# Antibody Fv variants against a Hyphomicrobiales DNA primase

The binder covers a patch of strands and loops on DNA primase from Hyphomicrobiales, where a phenylalanine and several alanines and glycines lie among charged side chains. It is an antibody Fv, with a heavy chain (HC) and a light chain (LC).

Target sequence: MKRRRINFERVASAALAAAPSIVSRWLPDGRREGVEWVARNPKRGDRRHGSLKINLSTGKWADFATGDGGRDLVALAAFLFDLKQPEAAEKVAGMLGVMAYDD

Starting design: VH: EVQLVQSGAEVKKPGESLKISCKGSGYSFENYLLAWVRQMPGKGLEWMGMIFPDRDVTRYSPSFQGQVTISADKSITTAYLQWSSLKASDTAMYYCARNGKNRRPGFDYWGQGTLVTVSS VL: DIVMTQTPLSSPVTLGQPASISCRSSQSFLDSIGKIGLSWLQQRPGQPPRLLIYKISERASGVPDRFSGSGAGTDFTLKISRVEAEDVGVYYCMQSLDELRTFGGGTKVEIK

This is the structural model for those sequences.
């Protein structure tokens, strides 16, 4: 059986183009602060102030409290939903209506 | 094996600049927070700040904001702590430390320390 | 800033006897899925610090089981069940509840 390659760049680029809507859906308790979405990290539990920060222009994100971070919104989905990178790319592509695989 | 190797001891005069280094090896350097920690002679530990090299994002302790610059060069897996104008009160041991990942924020690996002595 | 207060400042202990070190936070640690906010470090004389405990009670790799951590809310404890000569040093708690880090003032453990 032929194995298909995931186009991670295409999925990440599509996600970034819709970053404000995607990130606010994934992290609805957050708020925009300049170019960043600032939210509570759901992996840490209940804090009033958000330690998870996502740059809506680049898709890069970090949480300096936990030490977690990633380069794009596919990595953010993997982190938030406990997925491997390929699985996260497939789910994000499905959500966006884009093709995850090269043909 | 994970290692953090710091630059050697420094003897400086007040007003001089200084840049000390911390080279990481044995792990994906750019994907971990790296902290700088000060220990003044006979005193406890003070967190100065951290950098996420791949995100090129830095956070400082309020006590050190504007007092030092933390930076990194991913191509040589090296972090830096830098002063533009040293004071005698900067005399201390300086450690770099790696912050753990996967919601494990302890400093799991430490450099050997760099002793900085600032005296006239 | 979140203040971490350690007691005692110094803990002289007879070899083979237990030691107990307290750390109190100015802000409550919430129990949650990622119980992560409290670590303990050991600094032996003349050495860099080393991680002993993370996530309140999880021993770091290579740490003997005579070290245990516990606590909740604002009060945390590091215990050494039987102090050995190599346990001499200064112990620090550290908080990572937000993007900043603060250390306790340290507790010196020494053999009397």
């Amino acid at each position: 059986m032929k194995r298909r390659r995931i186009n991670f760049e295409r999925v990440a680029s599509a996600a970034l183009a819709a970053a404000p809507s995607i990130v606010s859906r994934w992290l609805p308790d957050g708020r925009r602060e300049g170019v960043e979405w600032v939210a509570r990290n759901p992996k840490r539990g209940d804090r009033r102030h958000g330690s998870l920060k996502i740059n809506l222009s680049t898709g890069k994100w970090a949480d300096f409290a936990t030490g977690d971070g990633g380069r794009d919104l596919v990595a953010l989905a993997a982190f938030l939903f406990d997925l491997k990178q390929p699985e996260a790319a497939e789910k994000v592509a499905g959500m966006l209506g884009v093709m995850a695989y090269d043909d | 094996e994970v290692q953090l190797v710091q630059s050697g001891a420094e003897v400086k005069k007040p007003g001089e600049s200084l840049k000390i280094s911390c080279k990481g090896s044995g792990y994906s350097f750019e994907n971990y927070l790296l902290a700088w920690v000060r220990q003044m002679p006979g005193k406890g530990l003070e967190w100065m700040g951290m950098i996420f090299p791949d995100r090129d994002v830095t956070r400082y302790s309020p006590s050190f904001q504007g007092q030092v610059t933390i930076s990194a060069d991913k191509s040589i897996t090296t972090a830096y702590l830098q002063w533009s104008s040293l004071k005698a009160s900067d005399t201390a041991m300086y450690y770099c430390a790696r912050n753990g990942k996967n919601r494990r924020p302890g400093f799991d690996y430490w450099g050997q320390g760099t002793l900085v002595t600032v005296s006239s | 800033d979140i203040v971490m207060t350690q007691t005692p400042l110094s803990s002289p202990v007879t070899l083979g006897q237990p030691a107990s070190i307290s750390c109190r936070s100015s802000q409550s640690f919430l129990d949650s899925i990622g119980k992560i906010g409290l670590s303990w470090l050991q600094q032996r004389p003349g050495q860099p610090p080393r991680l002993l405990i993370y996530k309140i009670s999880e021993r770091a790799s290579g740490v003997p089981d005579r070290f245990s951590g516990s606590g909740a809310g604002t009060d945390f404890t590091l215990k050494i069940s039987r102090v050995e000569a190599e346990d001499v040093g200064v112990y620090y708690c550290m908080q990572s509840l937000d993007e900043l880090r603060t250390f306790g003032g340290g507790t010196k453990v020494e053999i009397k």

All structures here are predicted, and every effect on binding is computed from them, not measured. Numbering is sequential along each chain rather than by an antibody scheme, and residues without HC or LC belong to the target. Each step mutates the reference, the best design so far, and is compared with it.

Step 1. HC L33F enlarges a CDR-H1 leucine that rests on target Phe64 and Gly67. The variant shows a predicted loss in affinity and is dropped. It has no reliable modelled placement, so contacts cannot explain the loss; the ring may be hard to accommodate in this version of the interface.

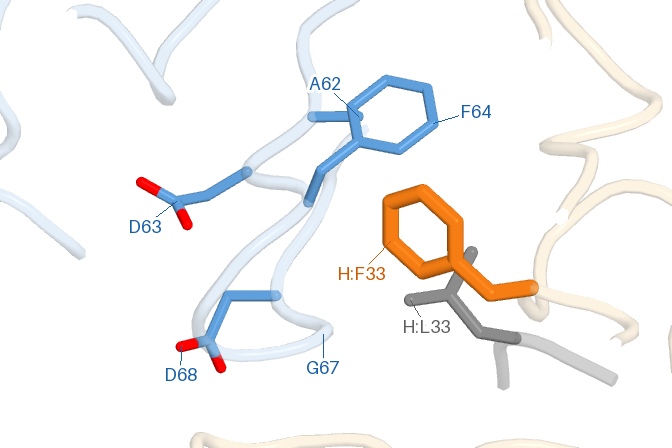
HC L33F near target Phe64 and Gly67, with the old side chain in gray, the new one in orange and target residues in blue. Throughout, dashed lines are the polar contacts of just the one model drawn; the text counts only contacts that most of the models share.

Step 2. HC K101H replaces a CDR-H3 lysine that only grazes Gly67 and Asp68. The variant is predicted to bind less strongly, and the lysine stays. The bound arrangement is uncertain, but a mostly neutral histidine could give up some attraction to acidic Asp68.

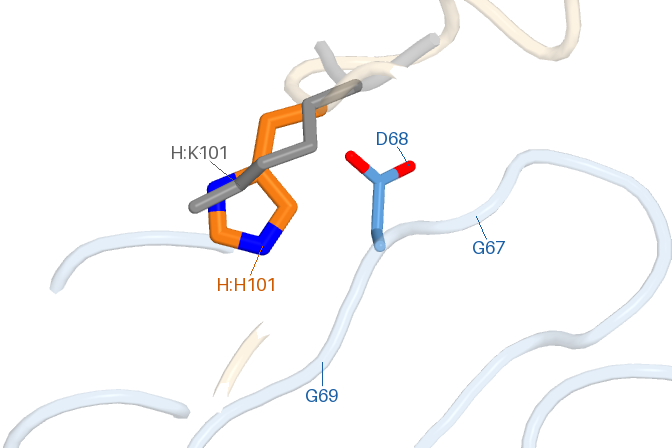
HC K101H beside target Gly67, Asp68 and Gly69.

Step 3. HC D54E lengthens a CDR-H2 aspartate salt-bridged to Arg71, while LC R101Y replaces a CDR-L3 arginine that hydrogen-bonds to the backbone of Phe64 and Ala65. Our calculations indicate that the pair disfavors complex formation, and neither is kept. No dependable structure emerges. Tyrosine is unlikely to reproduce the arginine's bonds, though either mutation could be responsible.

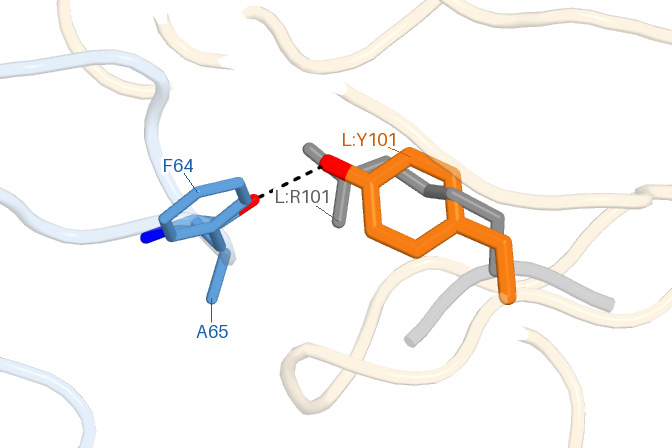
LC R101Y beside target Phe64 and Ala65.

Step 4. HC D54K reverses the charge of the aspartate paired with Arg71. With this mutation, predicted binding appears diminished, and the reference stands. The new contacts are uncertain, but repulsion between the lysine and Arg71 is a plausible cause.

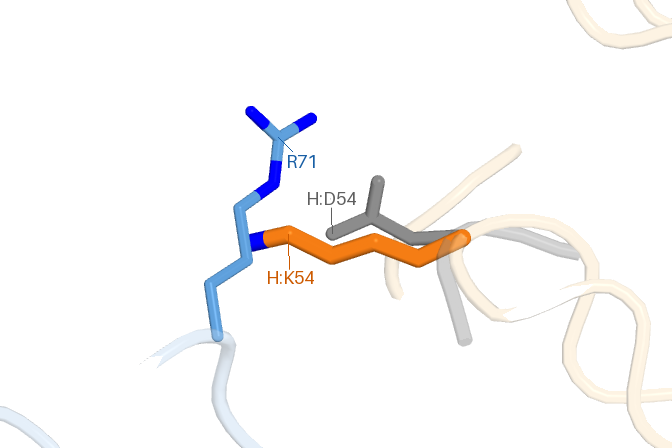
HC D54K, overlaid on the earlier design's pose, near target Arg71.

Step 5. HC F52T removes a CDR-H2 ring lying across Ala62, Phe64, Gly67, Asp68 and Gly69. In the prediction, the mutant looks like a setback and is discarded. It settles into no clear position. Threonine is probably too small to cover this stretch, where glycines leave the backbone open to a flat ring.

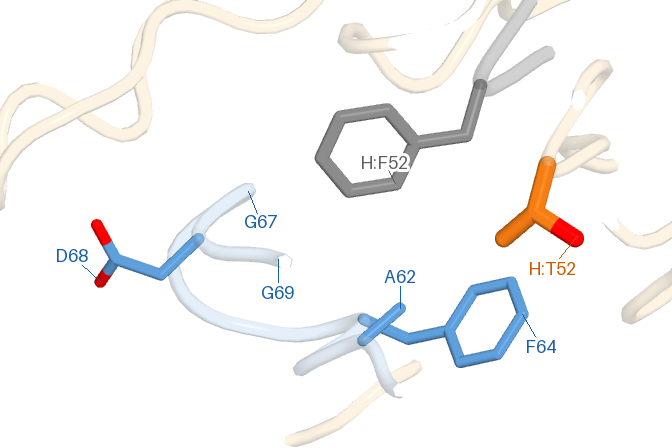
HC F52T with target Ala62, Phe64 and Gly67 to Gly69.

Step 6. HC G100P changes a CDR-H3 glycine that brushes Thr66 and Gly67, and LC G34M changes a CDR-L1 glycine with no consistent contact. Their computed effect is to reduce binding, so both glycines stay. The complex is poorly defined. Either loop may need glycine's backbone freedom, but the two effects cannot be separated.

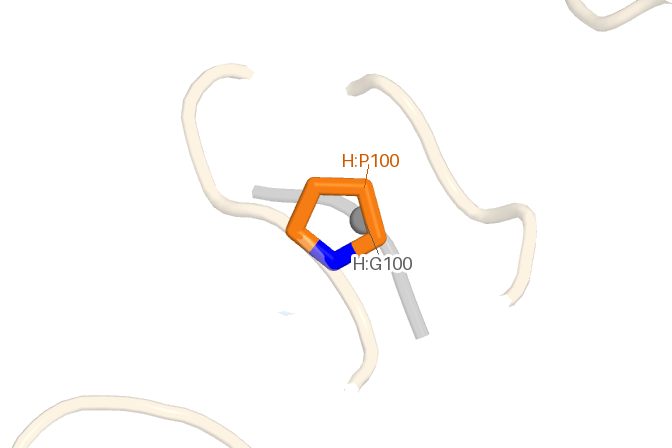
HC G100P, with no target residue close enough to be drawn.

Step 7. HC L33F, at the leucine on Phe64 and Gly67, is combined with LC R101K, at the arginine holding the backbone of Phe64 and Ala65. Modelled against the target, the variant loses affinity and is set aside. Its placement is unreliable, and since HC L33F alone also loses on this reference, the result says little about the lysine.

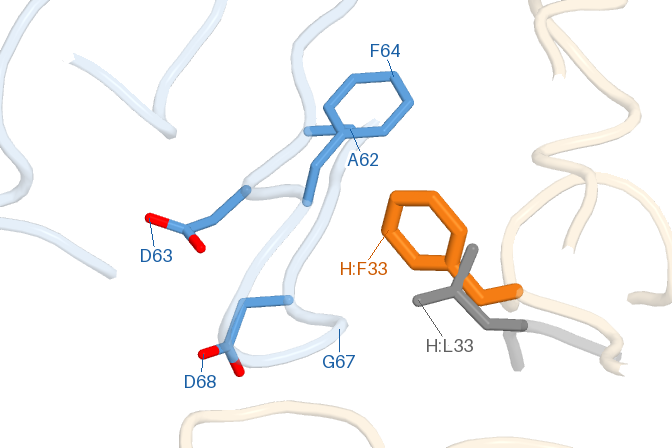
HC L33F near target Ala62, Asp63, Phe64 and Gly67.

Step 8. LC R101K alone keeps the positive charge of the arginine that bonds to Phe64 and Ala65. The variant is expected to bind less strongly, and the arginine remains. There is no trustworthy structure to inspect, but charge alone seems insufficient: arginine's guanidinium can donate hydrogen bonds to neighboring carbonyls in a geometry lysine cannot easily match.

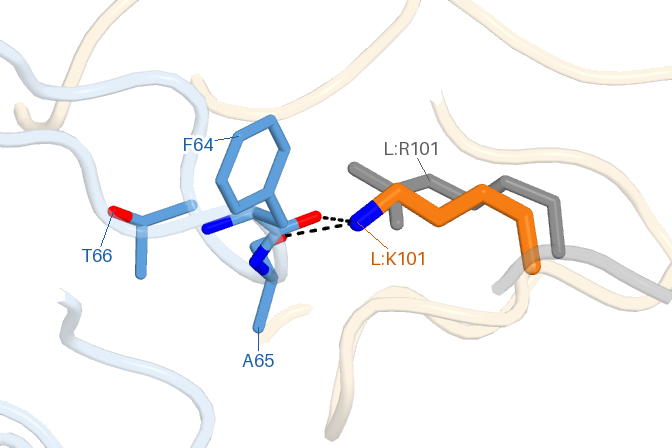
LC R101K beside target Phe64, Ala65 and Thr66.

Step 9. HC G100H adds a side chain at the glycine brushing Thr66 and Gly67, while LC I33G removes a CDR-L1 side chain that grazes Lys43. Our calculations indicate that the pair favors complex formation, and it becomes the reference. HC His100 keeps the same faint contacts, and LC Gly33 now skims Arg44, Gly45 and Asp46. Glycine may let CDR-L1 settle against that target loop, though neither mutation is tested alone here.

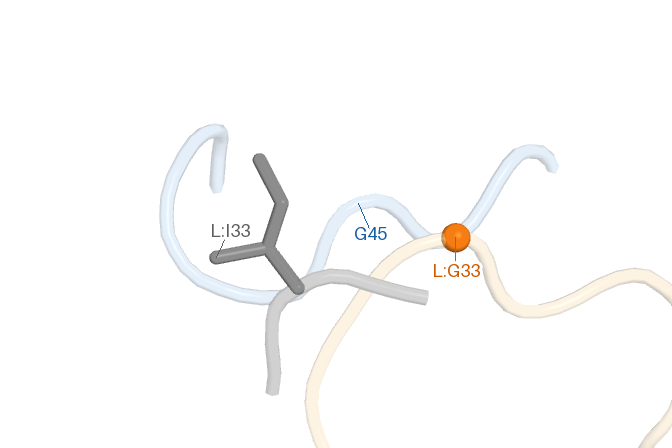
LC I33G near target Gly45, with the old binder overlaid on the new pose.

Step 10. HC V57E puts an acid in place of a CDR-H2 valine on Phe64, and HC H100G restores the glycine near Thr66 and Gly67. With both present, modelled binding appears enhanced, and both are carried forward. HC Glu57 still meets Phe64, HC Arg55 gains contact with Ala62, and HC Met50 leaves Phe64. The acid may suit the nearby positive charges, although its share is not isolated. The histidine evidently is not needed in this combination.

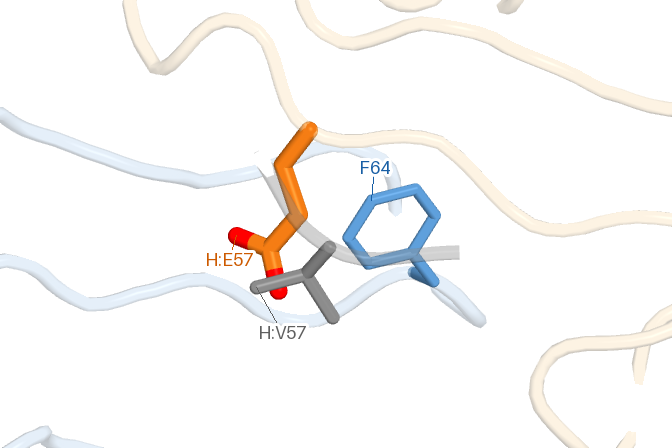
HC V57E beside target Phe64.

Step 11. HC R59D swaps a CDR-H2 arginine lying against Phe64 for a short acid. The mutant looks like a move backward in the calculations and is not kept. HC Asp59 still touches Phe64 and HC Met50 returns to it, but LC Glu99 loses its salt bridge to Lys53. Another acid near HC Glu57 and LC Glu99 may upset the local charge balance.

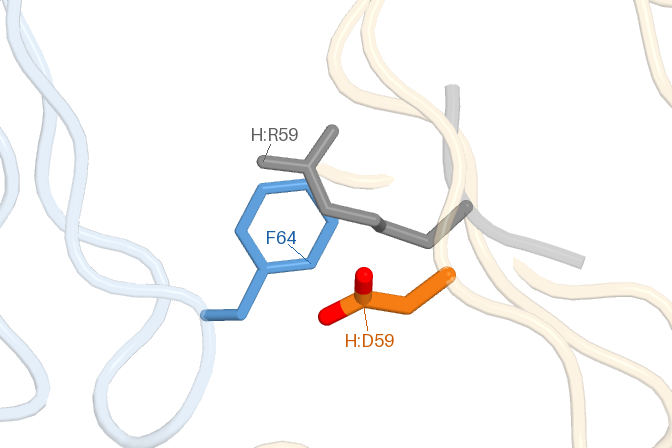
HC R59D beside target Phe64.

Step 12. HC P105V replaces a CDR-H3 proline in light contact with Ala65 and Thr66, and LC G33P stiffens the glycine skimming Arg44 and Gly45. Relative to the reference, the pair reduces predicted binding and is dropped. HC Val105 sits against Thr66, but the HC Asp54 bridge to Arg71 disappears, as does packing of HC Arg103 on Lys43 and LC Arg101 on Ala65. Removing one proline and adding another may reshape the loops.

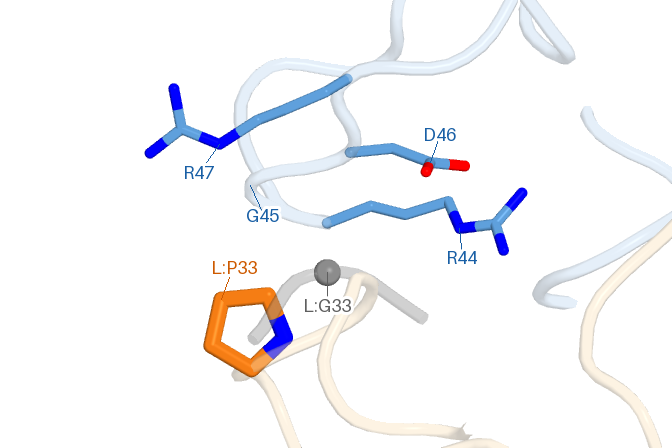
LC G33P along target Arg44 to Arg47.

Step 13. HC E57D shortens the acid on Phe64, and HC K101T replaces the lysine now grazing Thr66 and Gly67. The variant is predicted to bind about as strongly, so the reference is unchanged. HC Asp57 still meets Phe64, HC Thr101 lightly touches Thr66 through Asp68, and HC Arg103 leaves Lys43. The mutated sites keep much the same contacts, which may explain the tie, though opposing effects could also cancel.

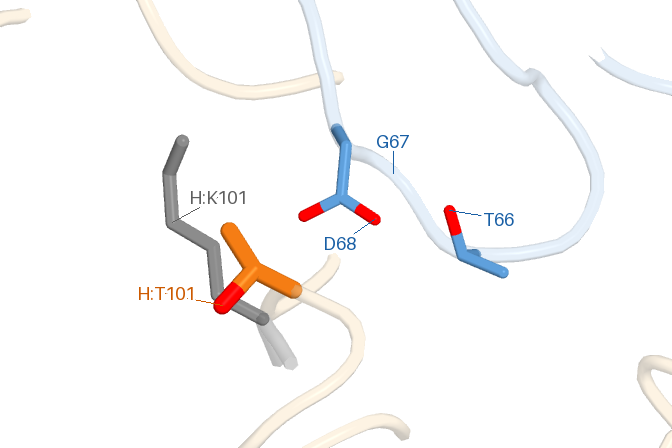
HC K101T beside target Thr66, Gly67 and Asp68.

Step 14. HC L33F again replaces the leucine on Phe64 and Gly67, now in a reference carrying HC V57E and LC I33G. Our calculations indicate that it favors complex formation, and it is kept. The ring adds Ala62 and Asp63 to the leucine's contacts, and HC Met50 regains Phe64. The HC Asp54 bridge to Arg71 and LC Arg101 packing on Ala65 are lost. Broader coverage probably outweighs those losses, and the contrast with step 1 suggests that the intervening mutations help the ring fit.

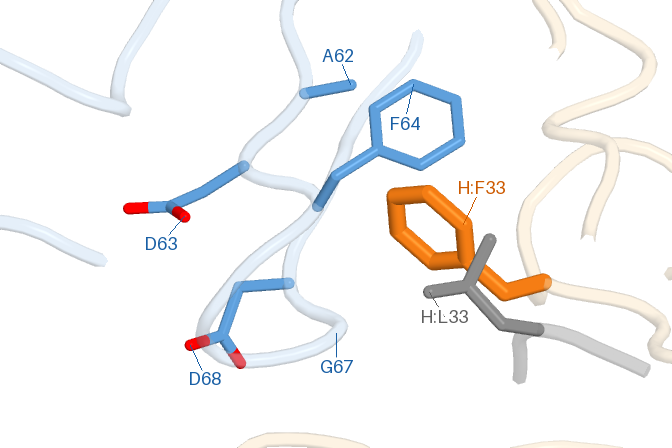
HC L33F with target Ala62, Asp63, Phe64, Gly67 and Asp68.

Step 15. HC R59V removes the arginine that lies on Phe64 close to like-charged Lys53, and LC D31W replaces a CDR-L1 aspartate brushing Gly45, Asp46 and Arg47. With these mutations, computed binding appears greatly diminished, and both are rejected. HC Val59 keeps Phe64, LC Trp31 leans on Arg47, and Lys53 gains contact with HC Arg55 and a salt bridge to HC Glu57. These contacts do not explain so large a loss.

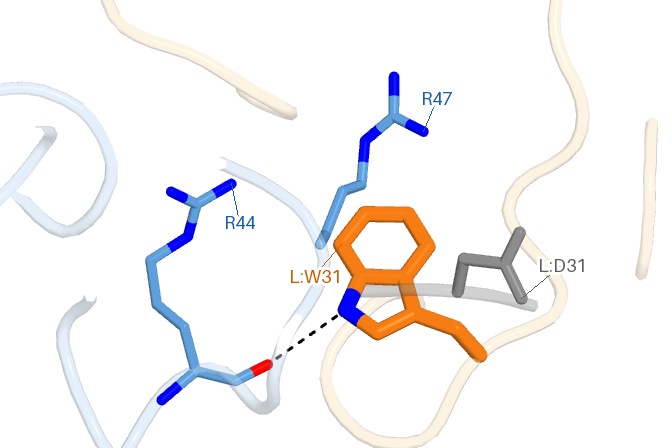
LC D31W near target Arg44 and Arg47.

Step 16. HC D54L replaces an aspartate that now engages Lys60 through packing, a salt bridge and a backbone hydrogen bond. As modelled, the mutant looks like an improvement and becomes the reference. HC Leu54 nestles against Lys60, Gly70 and Arg71. It probably uses the aliphatic stems of the two basic side chains, so this site can do without an acid even though lysine fares poorly there.

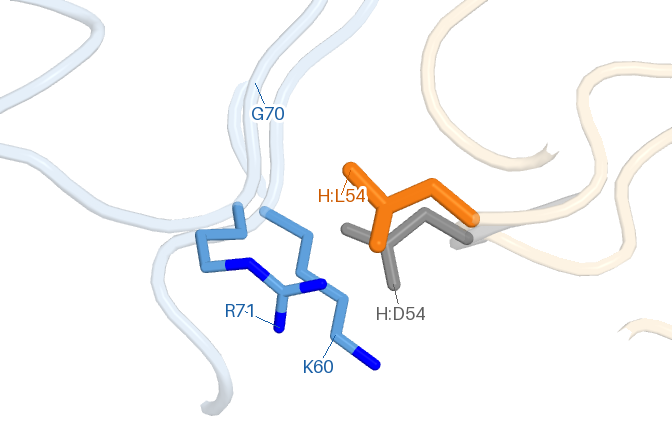
HC D54L among target Lys60, Gly70 and Arg71.

Step 17. LC D98R reverses the charge of a CDR-L3 aspartate in faint contact with Arg44, Arg47, Phe64 and Ala65. It does essentially nothing to predicted binding and is not adopted. LC Arg98 comes near like-charged Arg48, perhaps with enough solvent exposure to soften the repulsion.

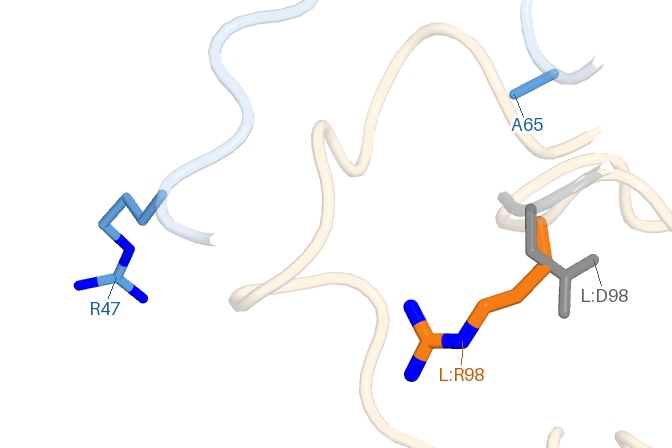
LC D98R near target Arg47 and Ala65.

The best design overall is the reference from step 16, carrying HC L33F, HC D54L, HC V57E and LC I33G. It is predicted to bind far better than the start, with a confidently modelled interface.

Final design: VH: EVQLVQSGAEVKKPGESLKISCKGSGYSFENYFLAWVRQMPGKGLEWMGMIFPLRDETRYSPSFQGQVTISADKSITTAYLQWSSLKASDTAMYYCARNGKNRRPGFDYWGQGTLVTVSS VL: DIVMTQTPLSSPVTLGQPASISCRSSQSFLDSGGKIGLSWLQQRPGQPPRLLIYKISERASGVPDRFSGSGAGTDFTLKISRVEAEDVGVYYCMQSLDELRTFGGGTKVEIK

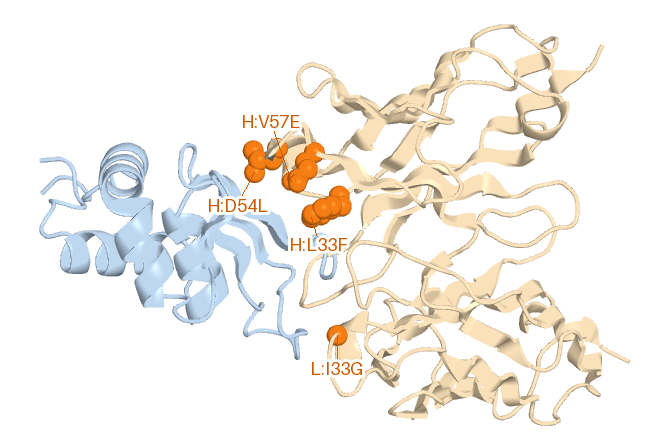
The whole final complex, with the target in pale blue, the binder in pale orange and side chains that differ from the start as orange spheres.

The predictions favor a binder that covers the target from Ala62 to Gly69 with aromatic rings at HC 33 and HC 52, although HC Phe33 helps only in the later background. HC Met50, HC Glu57, HC Arg59 and LC Glu99 surround Phe64, and LC Glu99 also pairs with Lys53. Arginine is preferred at LC 101, where it bonds to the backbone of Phe64 and Ala65. Around this center, the favored design has leucine at HC 54 and glycine at LC 33, with salt bridges from HC Glu30 to Arg71 and from HC Arg55 to Glu36.

The predictions disfavor a small polar residue at HC 52, lysine at HC 54 or LC 101, histidine at HC 101 and an acid at HC 59. Proline at HC 100 or LC 33, valine at HC 59 and tryptophan at LC 31 also merit caution, though each appears only as half of a losing pair.